Tuning an antibody against a bacterial GspG domain protein

The starting design is an antibody Fv, with a heavy chain (HC) and a light chain (LC), set against a bacterial protein annotated as containing a type II secretion system GspG C-terminal domain.

Target: MKKFIIIFLIVLSFVSCSRKTKETYTKTVPNLPKKAKVLSDLVKLRTSLNSYKIQHNDSLPSSLSDFKLELYYKTDEYFVENGTVKSKHFPSL

Starting design: VH: EVQLQQSGPELVKPGASVKMSCKASGYTFTTVPMHWVKQKPGQGLEWIGYINPYNGNTKYNEKFKGKATLTSDKSSSTAYMELSSLTSEDSAVYYCARLYDGYYWGQGTLVTVSA VL: DIVMTQSPATLSVTPGDRVSLSCRASQSVSLDVHWYRQKSHESPRLLIKYAKIRESGIPSRFSGSGSGSDFTLSINSVEPEDVGVYYCQNMHEGIITFGSGTKLEIK

Here is the predicted structure of the unmutated complex.
Amino acid sequence: MKKFIIIFLIVLSFVSCSRKTKETYTKTVPNLPKKAKVLSDLVKLRTSLNSYKIQHNDSLPSSLSDFKLELYYKTDEYFVENGTVKSKHFPSL
Amino acid sequence: EVQLQQSGPELVKPGASVKMSCKASGYTFTTVPMHWVKQKPGQGLEWIGYINPYNGNTKYNEKFKGKATLTSDKSSSTAYMELSSLTSEDSAVYYCARLYDGYYWGQGTLVTVSA
Amino acid sequence: DIVMTQSPATLSVTPGDRVSLSCRASQSVSLDVHWYRQKSHESPRLLIKYAKIRESGIPSRFSGSGSGSDFTLSINSVEPEDVGVYYCQNMHEGIITFGSGTKLEIK
């Protein structure tokens, strides 16, 4: 009987609607905790600093902004100490 | 441990020049700039300038341009400051200091300008 | 150029007092203020870096606060060994500026 085909098409429509709702929810919650954002920035900065030190015979850059990195926070959140990069607000990371 | 060891006291006449030294140990000398700071007896701290030992670049407080000359020697890990045309206003303790990637001060060099 | 203004010039206290030393920048310097104590006949010693971070080996009675242009060094309970001159310091594009200092003395 052709009634089973109609039920099957309705179920497929439901699955498609559920997937779009899930993607919309994912897009509307983009926020990370502050520490996670800082840690992401620190990984990028530390990698760039290590490369710079290798290329410049362990000399340190005058400014972290010279790296031209896409960061969550401005480079004035960060500083160089003991040959690595630290955060002013989260110095233990 | 990082250490900055400065040369001994100087007693000099007006109009002369003096050259003092700051020997760095416990780190790679070319890693960071070396700063110089003046302190007249009983007075505050006054920044003179820096030298970057990696490339020889200097920056001076405008007040000390023509008075102070900063140089360095990579092979001996030593920074130098020469003061020219000495007057009684130059009588002070002079510090070398690392003020980046850690904070370290030399013991100071006393310069006394006496007629 | 950045000017660092410290107040008071002299502070006379009794051991055990809580004290606050002020440092004001002529323009915003974010957190780039460092605090030193200089004892008689000694080199300056770093106490607080980047406004709020206590240097290793510095007693917990020392703390720093502030951001932008107004900064404070606090000593929770002054001890006789804290006698000296306190300086705030900024670095901006390699240029170093010191405050005029606050002399801390015991009555």
């Amino acid at each position: 009987m052709k009634k089973f085909i109609i039920i099957f098409l309705i179920v497929l429509s439901f699955v498609s609607c559920s997937r779009k709702t899930k993607e919309t929810y994912t897009k509307t919650v983009p926020n990370l905790p502050k520490k996670a954002k800082v840690l992401s920035d620190l990984v990028k900065l530390r990698t760039s600093l290590n490369s710079y030190k290798i290329q410049h015979n362990d000399s340190l850059p005058s400014s972290l902004s010279d790296f031209k990195l896409e960061l969550y926070y401005k480079t004035d959140e960060y500083f160089v100490e003991n040959g690595t990069v630290k955060s002013k607000h989260f110095p233990s990371l | 441990e990082v250490q900055l060891q400065q040369s001994g006291p100087e007693l000099v006449k007006p109009g002369a020049s003096v050259k003092m030294s700051c020997k760095a140990s416990g780190y790679t000398f070319t890693t960071v700039p070396m700063h110089w700071v003046k302190q007249k007896p009983g007075q505050g701290l006054e920044w003179i300038g820096y030298i970057n030992p990696y490339n020889g670049n200097t920056k001076y407080n405008e007040k000390f341009k023509g008075k102070a000359t900063l140089t360095s020697d990579k092979s001996s890990s030593t920074a130098y400051m020469e003061l020219s045309s000495l007057t009684s206003e130059d009588s002070a303790v002079y510090y070398c200091a690392r003020l980046y990637d850690g904070y370290y001060w030399g013991q100071g060099t006393l310069v006394t300008v006496s007629a | 150029d950045i000017v660092m203004t410290q107040s008071p010039a002299t502070l006379s206290v009794t051991p055990g007092d809580r004290v606050s030393l002020s440092c004001r920048a002529s323009q915003s310097v974010s957190l780039d203020v460092h605090w030193y104590r200089q004892k008689s006949h000694e080199s300056p010693r770093l106490l607080i870096k980047y406004a709020k971070i206590r240097e290793s080996g510095i007693p917990s009675r020392f703390s720093g606060s502030g951001s932008g242009s107004d900064f404070t060094l606090s000593i929770n309970s002054v001890e006789p060994e804290d006698v000296g001159v306190y300086y705030c310091q900024n670095m901006h594009e390699g240029i170093i500026t010191f405050g005029s200092g606050t002399k801390l003395e015991i009555k």

Numbering is sequential along each chain; antibody residues carry HC or LC, and unprefixed residues belong to the target. The HC loops gather around the target's H56 to P61 stretch and reach V80 to G83. The LC covers strand residue F79 and loop residues K88 and P91, with salt bridges from LC D32 to K88 and LC K49 to E81.

Every structure and binding effect here is computed from a predicted interface, not measured. Each round modifies the reference, the best design so far, and is compared with it.

What does HC Y54Q + HC D101I do? HC Y54, in CDR-H2, rests against H56 and S59. HC D101, in CDR-H3, touches L60 and V80 to N82 and hydrogen-bonds to the N82 and G83 backbone. Predicted binding is much weaker, with no reliable placement. Isoleucine cannot make side-chain hydrogen bonds, but either substitution could be responsible.

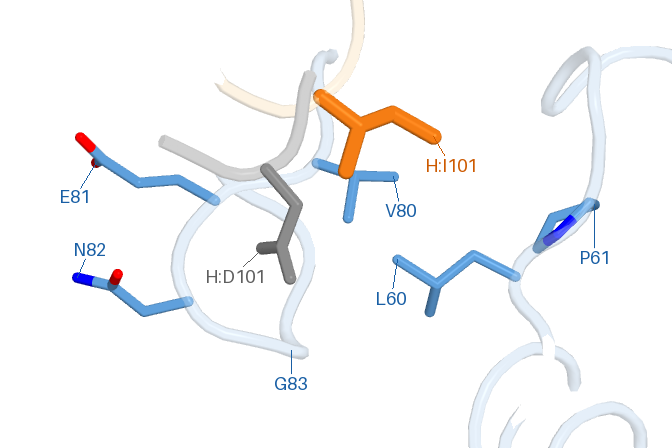
HC D101I near L60, P61 and V80 to G83, with the old side chain gray, the new one orange and target residues blue. Throughout, dashed lines are the polar contacts of just the one model drawn; the description keeps to bonds found in a majority of the models.

How does LC Y50K fare, replacing a CDR-L2 ring that lies against F79 and K88? Predicted binding is reduced, and the pose becomes uncertain. Lysine probably offers F79 a poorer surface while bringing positive charge near K88.

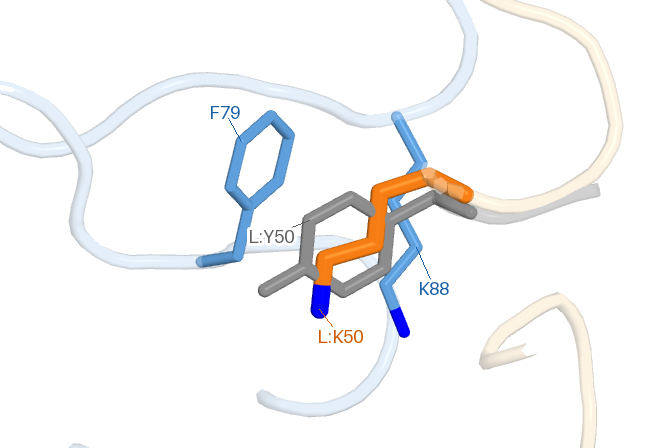
LC Y50K beside F79 and K88.

And LC Y50W, at the same contact with F79 and K88? This substitution is predicted to stabilize the complex and enters the reference. Tryptophan keeps both partners, and its broader ring plausibly covers more of the phenyl group and the lysine's hydrocarbon stem.

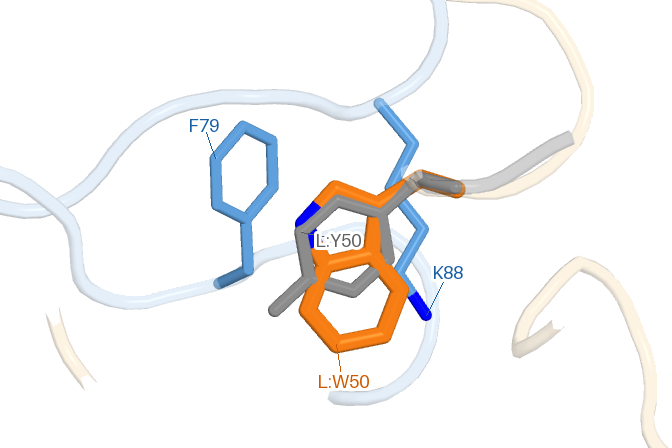
LC Y50W beside F79 and K88.

What happens with HC Y100N? This CDR-H3 tyrosine leans on L60 and V80 and hydrogen-bonds to the P61 backbone. Predicted binding drops sharply, leaving no trustworthy pose. Asparagine is likely too short and polar to do the same job between these hydrophobic residues.

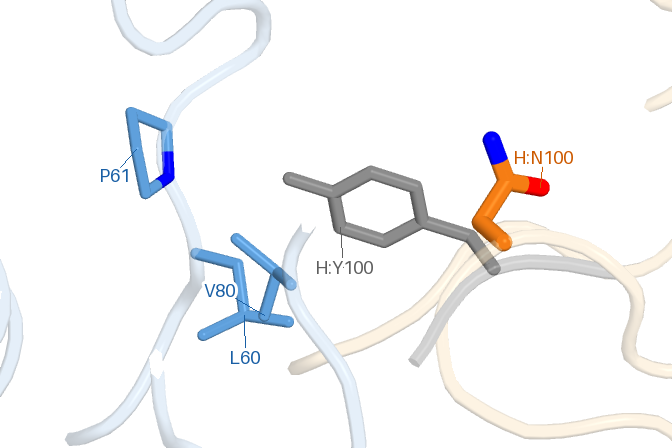
HC Y100N among L60, P61 and V80.

What about HC Y54G, removing the ring beside H56 and S59? Predicted binding is weaker. Glycine makes no lasting contact, and HC T31 trades its L60 contacts, including a backbone hydrogen bond, for contact with S59. The ring may help position the neighboring loop.

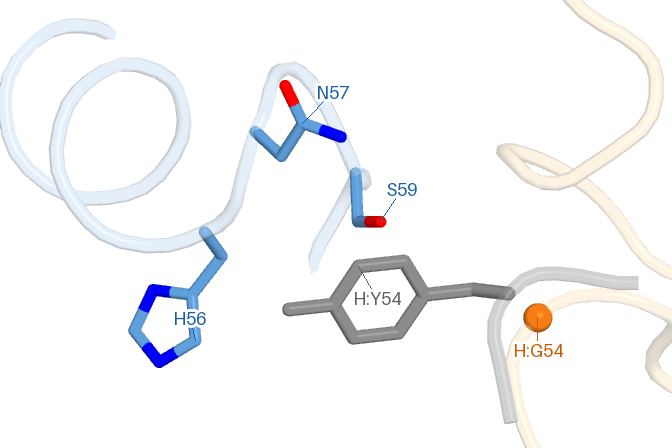
HC Y54G near H56, N57 and S59.

Where does HC Y100F + LC S30T lead? The tyrosine meets L60, V80 and the P61 backbone, while the CDR-L1 serine just grazes D76. The pair is predicted to destabilize the complex severely, and placement is uncertain. Losing the hydroxyl's bond to P61 is a plausible cause, though neither substitution is tested alone.

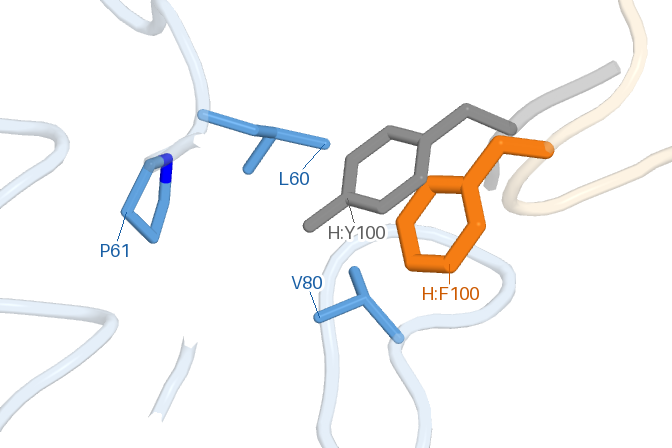
HC Y100F near L60, P61 and V80, with the variant laid onto the earlier design's pose.

How does LC W50R compare with the tryptophan against F79 and K88? Predicted binding is far weaker, without a dependable pose. As with lysine, a flexible cation seems poorly suited to a spot beside K88.

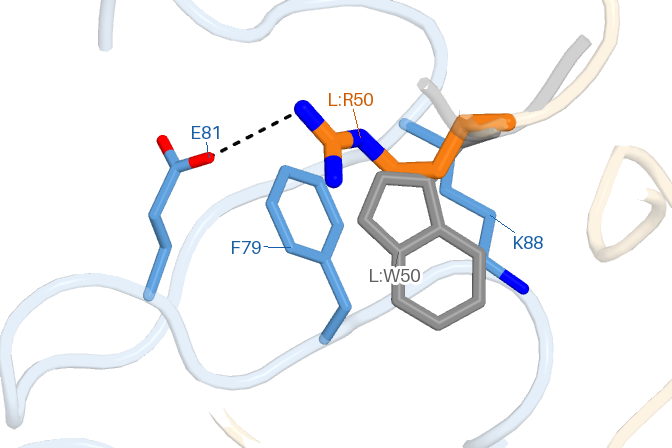
LC W50R near F79, E81 and K88.

What if that ring over F79 and K88 gives way to an amide, in LC W50N? Predicted binding is reduced. Asparagine still reaches both residues, and LC L31 picks up H89, but the smaller side chain presumably buries less surface.

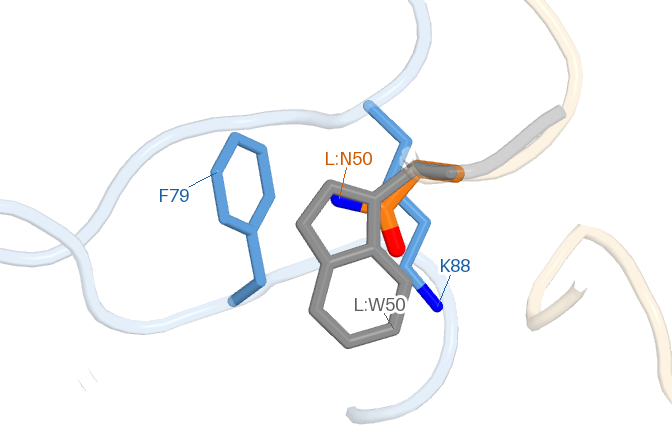
LC W50N beside F79 and K88.

What comes of HC V32I, where the CDR-H1 valine only brushes L60? It is predicted to destabilize the complex. Isoleucine does settle against L60, and LC L31 gains H89, but HC Y54 loses H56, and HC T31 gives up L60 and its backbone bond for S59. The extra bulk appears to displace more useful contacts.

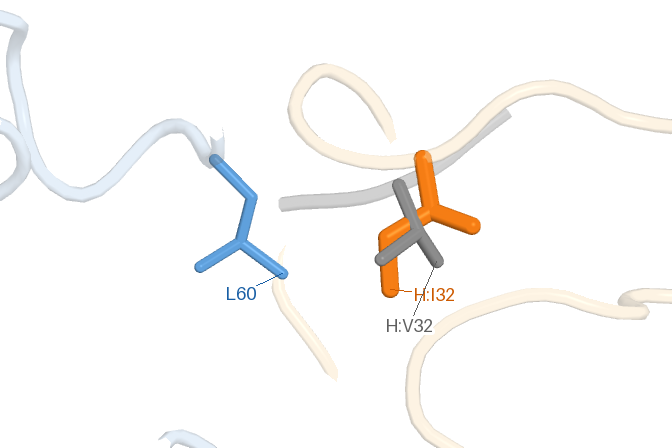
HC V32I next to L60.

How does HC Y54R behave in place of the ring against H56 and S59? Predicted binding is weaker. Arginine keeps S59 and hydrogen-bonds to the target's Y52, but leaves H56, while HC T31 shifts its packing from L60 to S59. With the glycine result, this suggests that a ring against H56 is worth keeping.

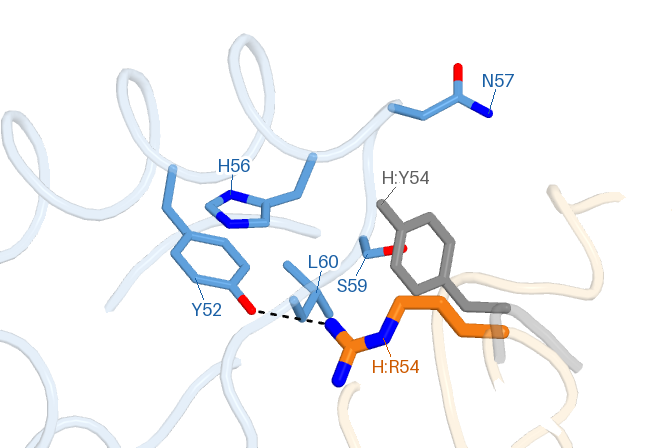
HC Y54R near Y52, H56, N57, S59 and L60.

What follows from HC T31G + LC I53A? The threonine touches L60 and bonds to it backbone to backbone; the CDR-L2 isoleucine contacts F79, K88 and P91. Predicted binding is greatly reduced, with no reliable pose. A looser loop or lost hydrophobic cover could each explain it.

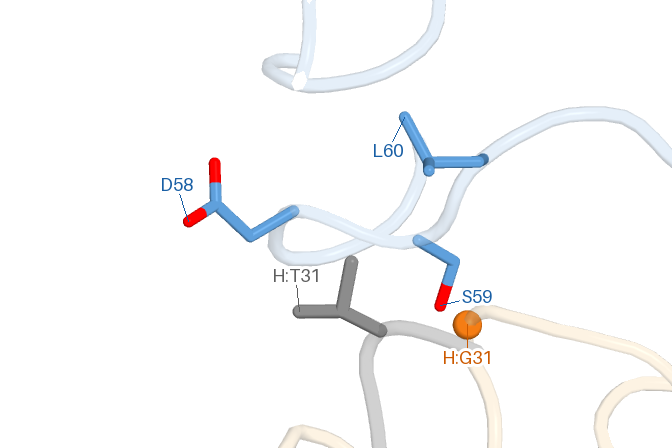
HC T31G near D58, S59 and L60.

What about LC D32F, at the CDR-L1 salt bridge to K88? Predicted binding falls steeply, and the arrangement is uncertain. Phenylalanine cannot pair with the lysine's charge, which is the likely cost.

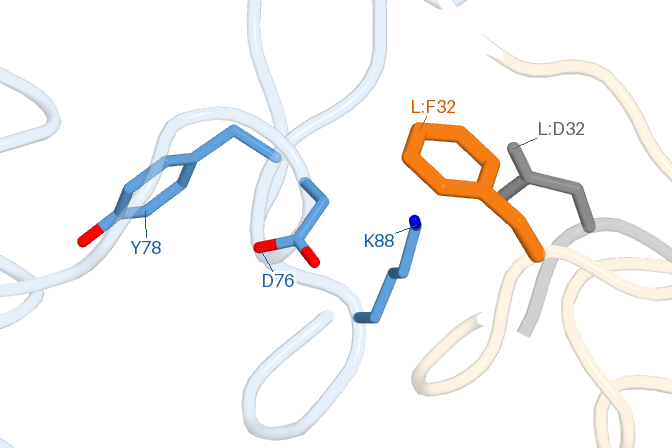
LC D32F near D76, Y78 and K88.

What does HC T31N do at the threonine's side-chain and backbone contacts with L60? Predicted binding is much weaker. Asparagine only skims N57 to L60, the backbone bond disappears, and HC Y54 loses H56. The loop seems to slip out of register, though the contacts do not show why.

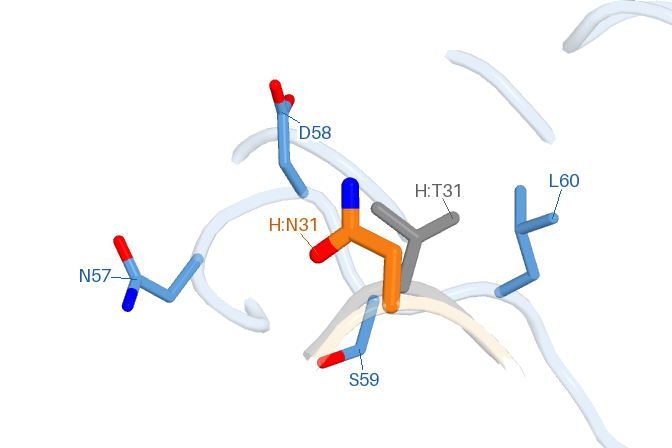
HC T31N alongside N57 to L60.

How about LC S30R + LC D32Y, replacing the serine that grazes D76 and the aspartate paired with K88? Together they are predicted to destabilize the complex strongly, and no pose is dependable. Removing the acid fits the phenylalanine result, but arginine's share is unknown.

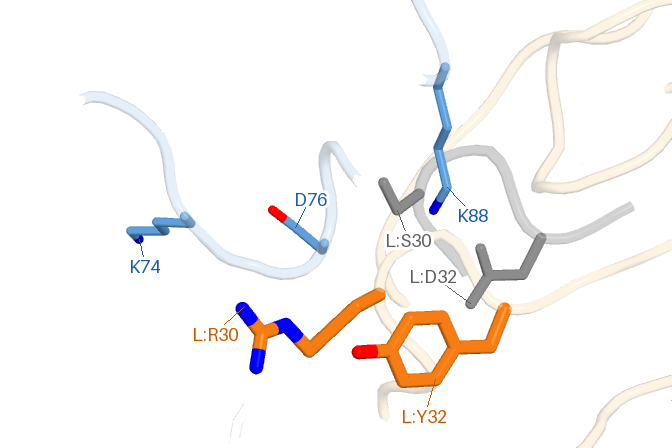
LC S30R + LC D32Y near K74, D76 and K88.

What changes with HC T31S, which trims a methyl from the threonine against L60? Predicted binding is essentially unchanged, and the reference stays. Serine loses the packing but keeps the backbone hydrogen bond, suggesting that this bond matters more.

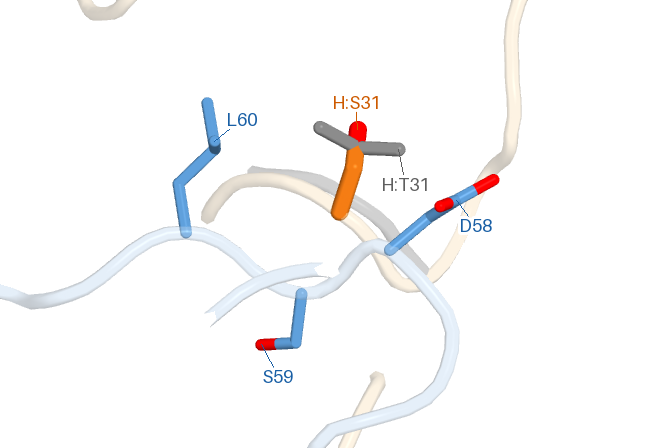
HC T31S near D58, S59 and L60.

What results from HC T28K + HC T31R? In CDR-H1, the first threonine has no consistent partner, and the second holds L60. Predicted binding is improved, and both join the reference. The lysine hydrogen-bonds to N57's side chain and backbone. The arginine preserves the L60 contacts and forms a salt bridge with D58, despite lying near positive K53, while the HC T30 backbone bonds to S59. Long side chains apparently extend the polar network, although the credit cannot be divided.

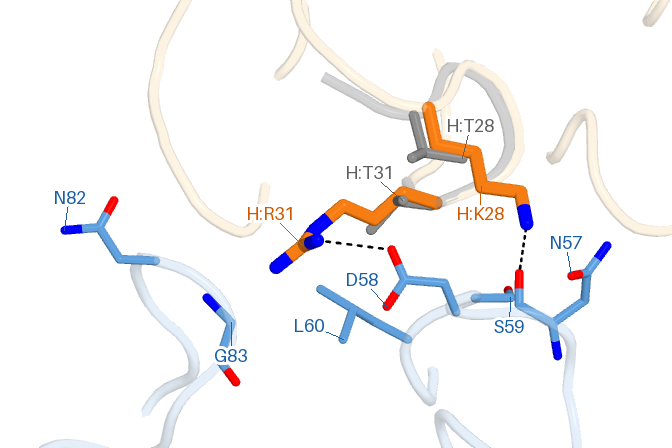
HC T28K + HC T31R near N57 to L60, N82 and G83.

How does LC D32E fare, lengthening the acid paired with K88? Predicted binding is reduced. Glutamate makes only glancing contact with K88, and HC R31 moving clear of K53 does not compensate. The salt bridge seems to depend on length as well as charge.

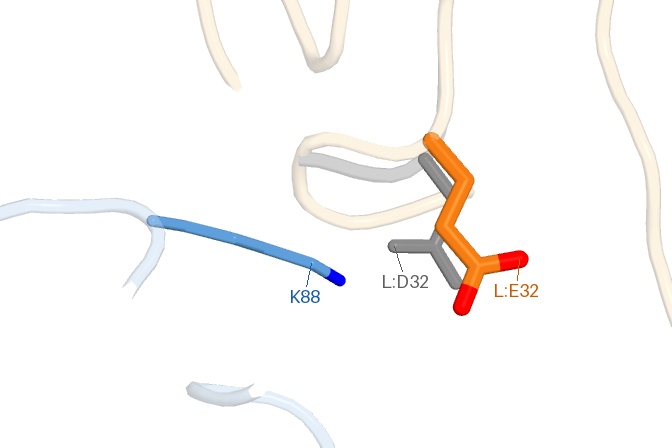
LC D32E beside K88.

And LC S30Y, where serine scarcely reaches D76? Predicted binding is stronger, and this becomes the reference. Tyrosine lies against D76, E77 and K88 and hydrogen-bonds to E77, probably filling space that serine leaves unused.

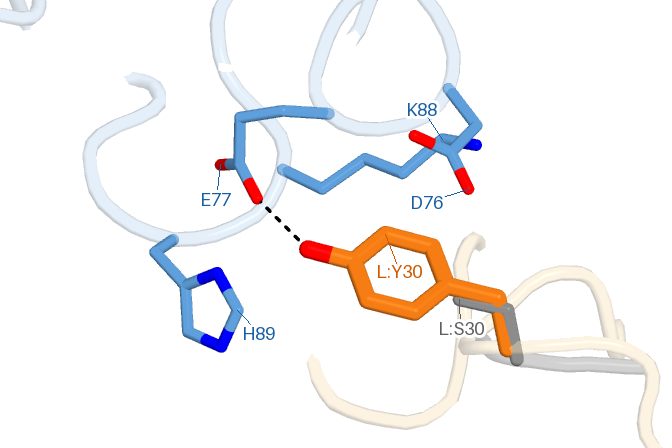
LC S30Y among D76, E77, K88 and H89.

The best design overall carries HC T28K + HC T31R + LC S30Y + LC Y50W. Its interface is confidently modelled, and its predicted binding is much stronger than at the start.

Final design: VH: EVQLQQSGPELVKPGASVKMSCKASGYKFTRVPMHWVKQKPGQGLEWIGYINPYNGNTKYNEKFKGKATLTSDKSSSTAYMELSSLTSEDSAVYYCARLYDGYYWGQGTLVTVSA VL: DIVMTQSPATLSVTPGDRVSLSCRASQSVYLDVHWYRQKSHESPRLLIKWAKIRESGIPSRFSGSGSGSDFTLSINSVEPEDVGVYYCQNMHEGIITFGSGTKLEIK

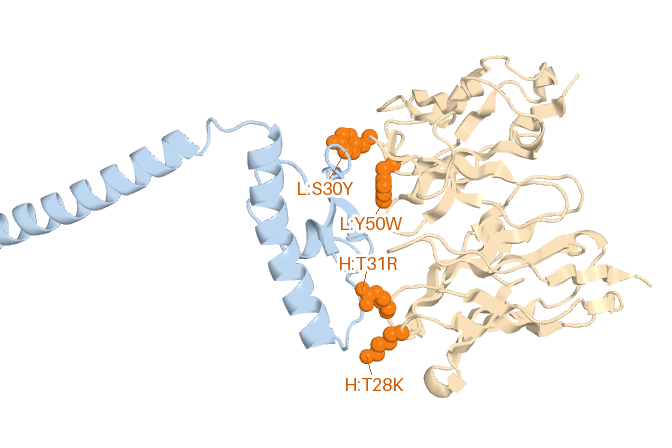
The final complex, with the target pale blue, the antibody pale orange and side chains that differ from the start as orange spheres.

So what does this target want? Around K88, the predictions favor a short acid at LC 32, a broad aromatic at LC 50 that also covers F79, and a tyrosine at LC 30 that reaches E77. Around L60, they favor the backbone bond from HC 31, tyrosine at HC 54 against H56, and tyrosine at HC 100 spanning L60, V80 and the P61 backbone. Long basic side chains at HC 28 and HC 31, taken together, suit N57 and D58. HC D101 and LC I53 are sensible to keep, though each was changed only in a pair.

The predictions argue against cations or a small amide at LC 50, a longer acid or a ring at LC 32, asparagine at HC 31 or HC 100, and extra bulk at HC 32. They favor new contacts that leave the L60 backbone bond and the K88 salt bridge in place.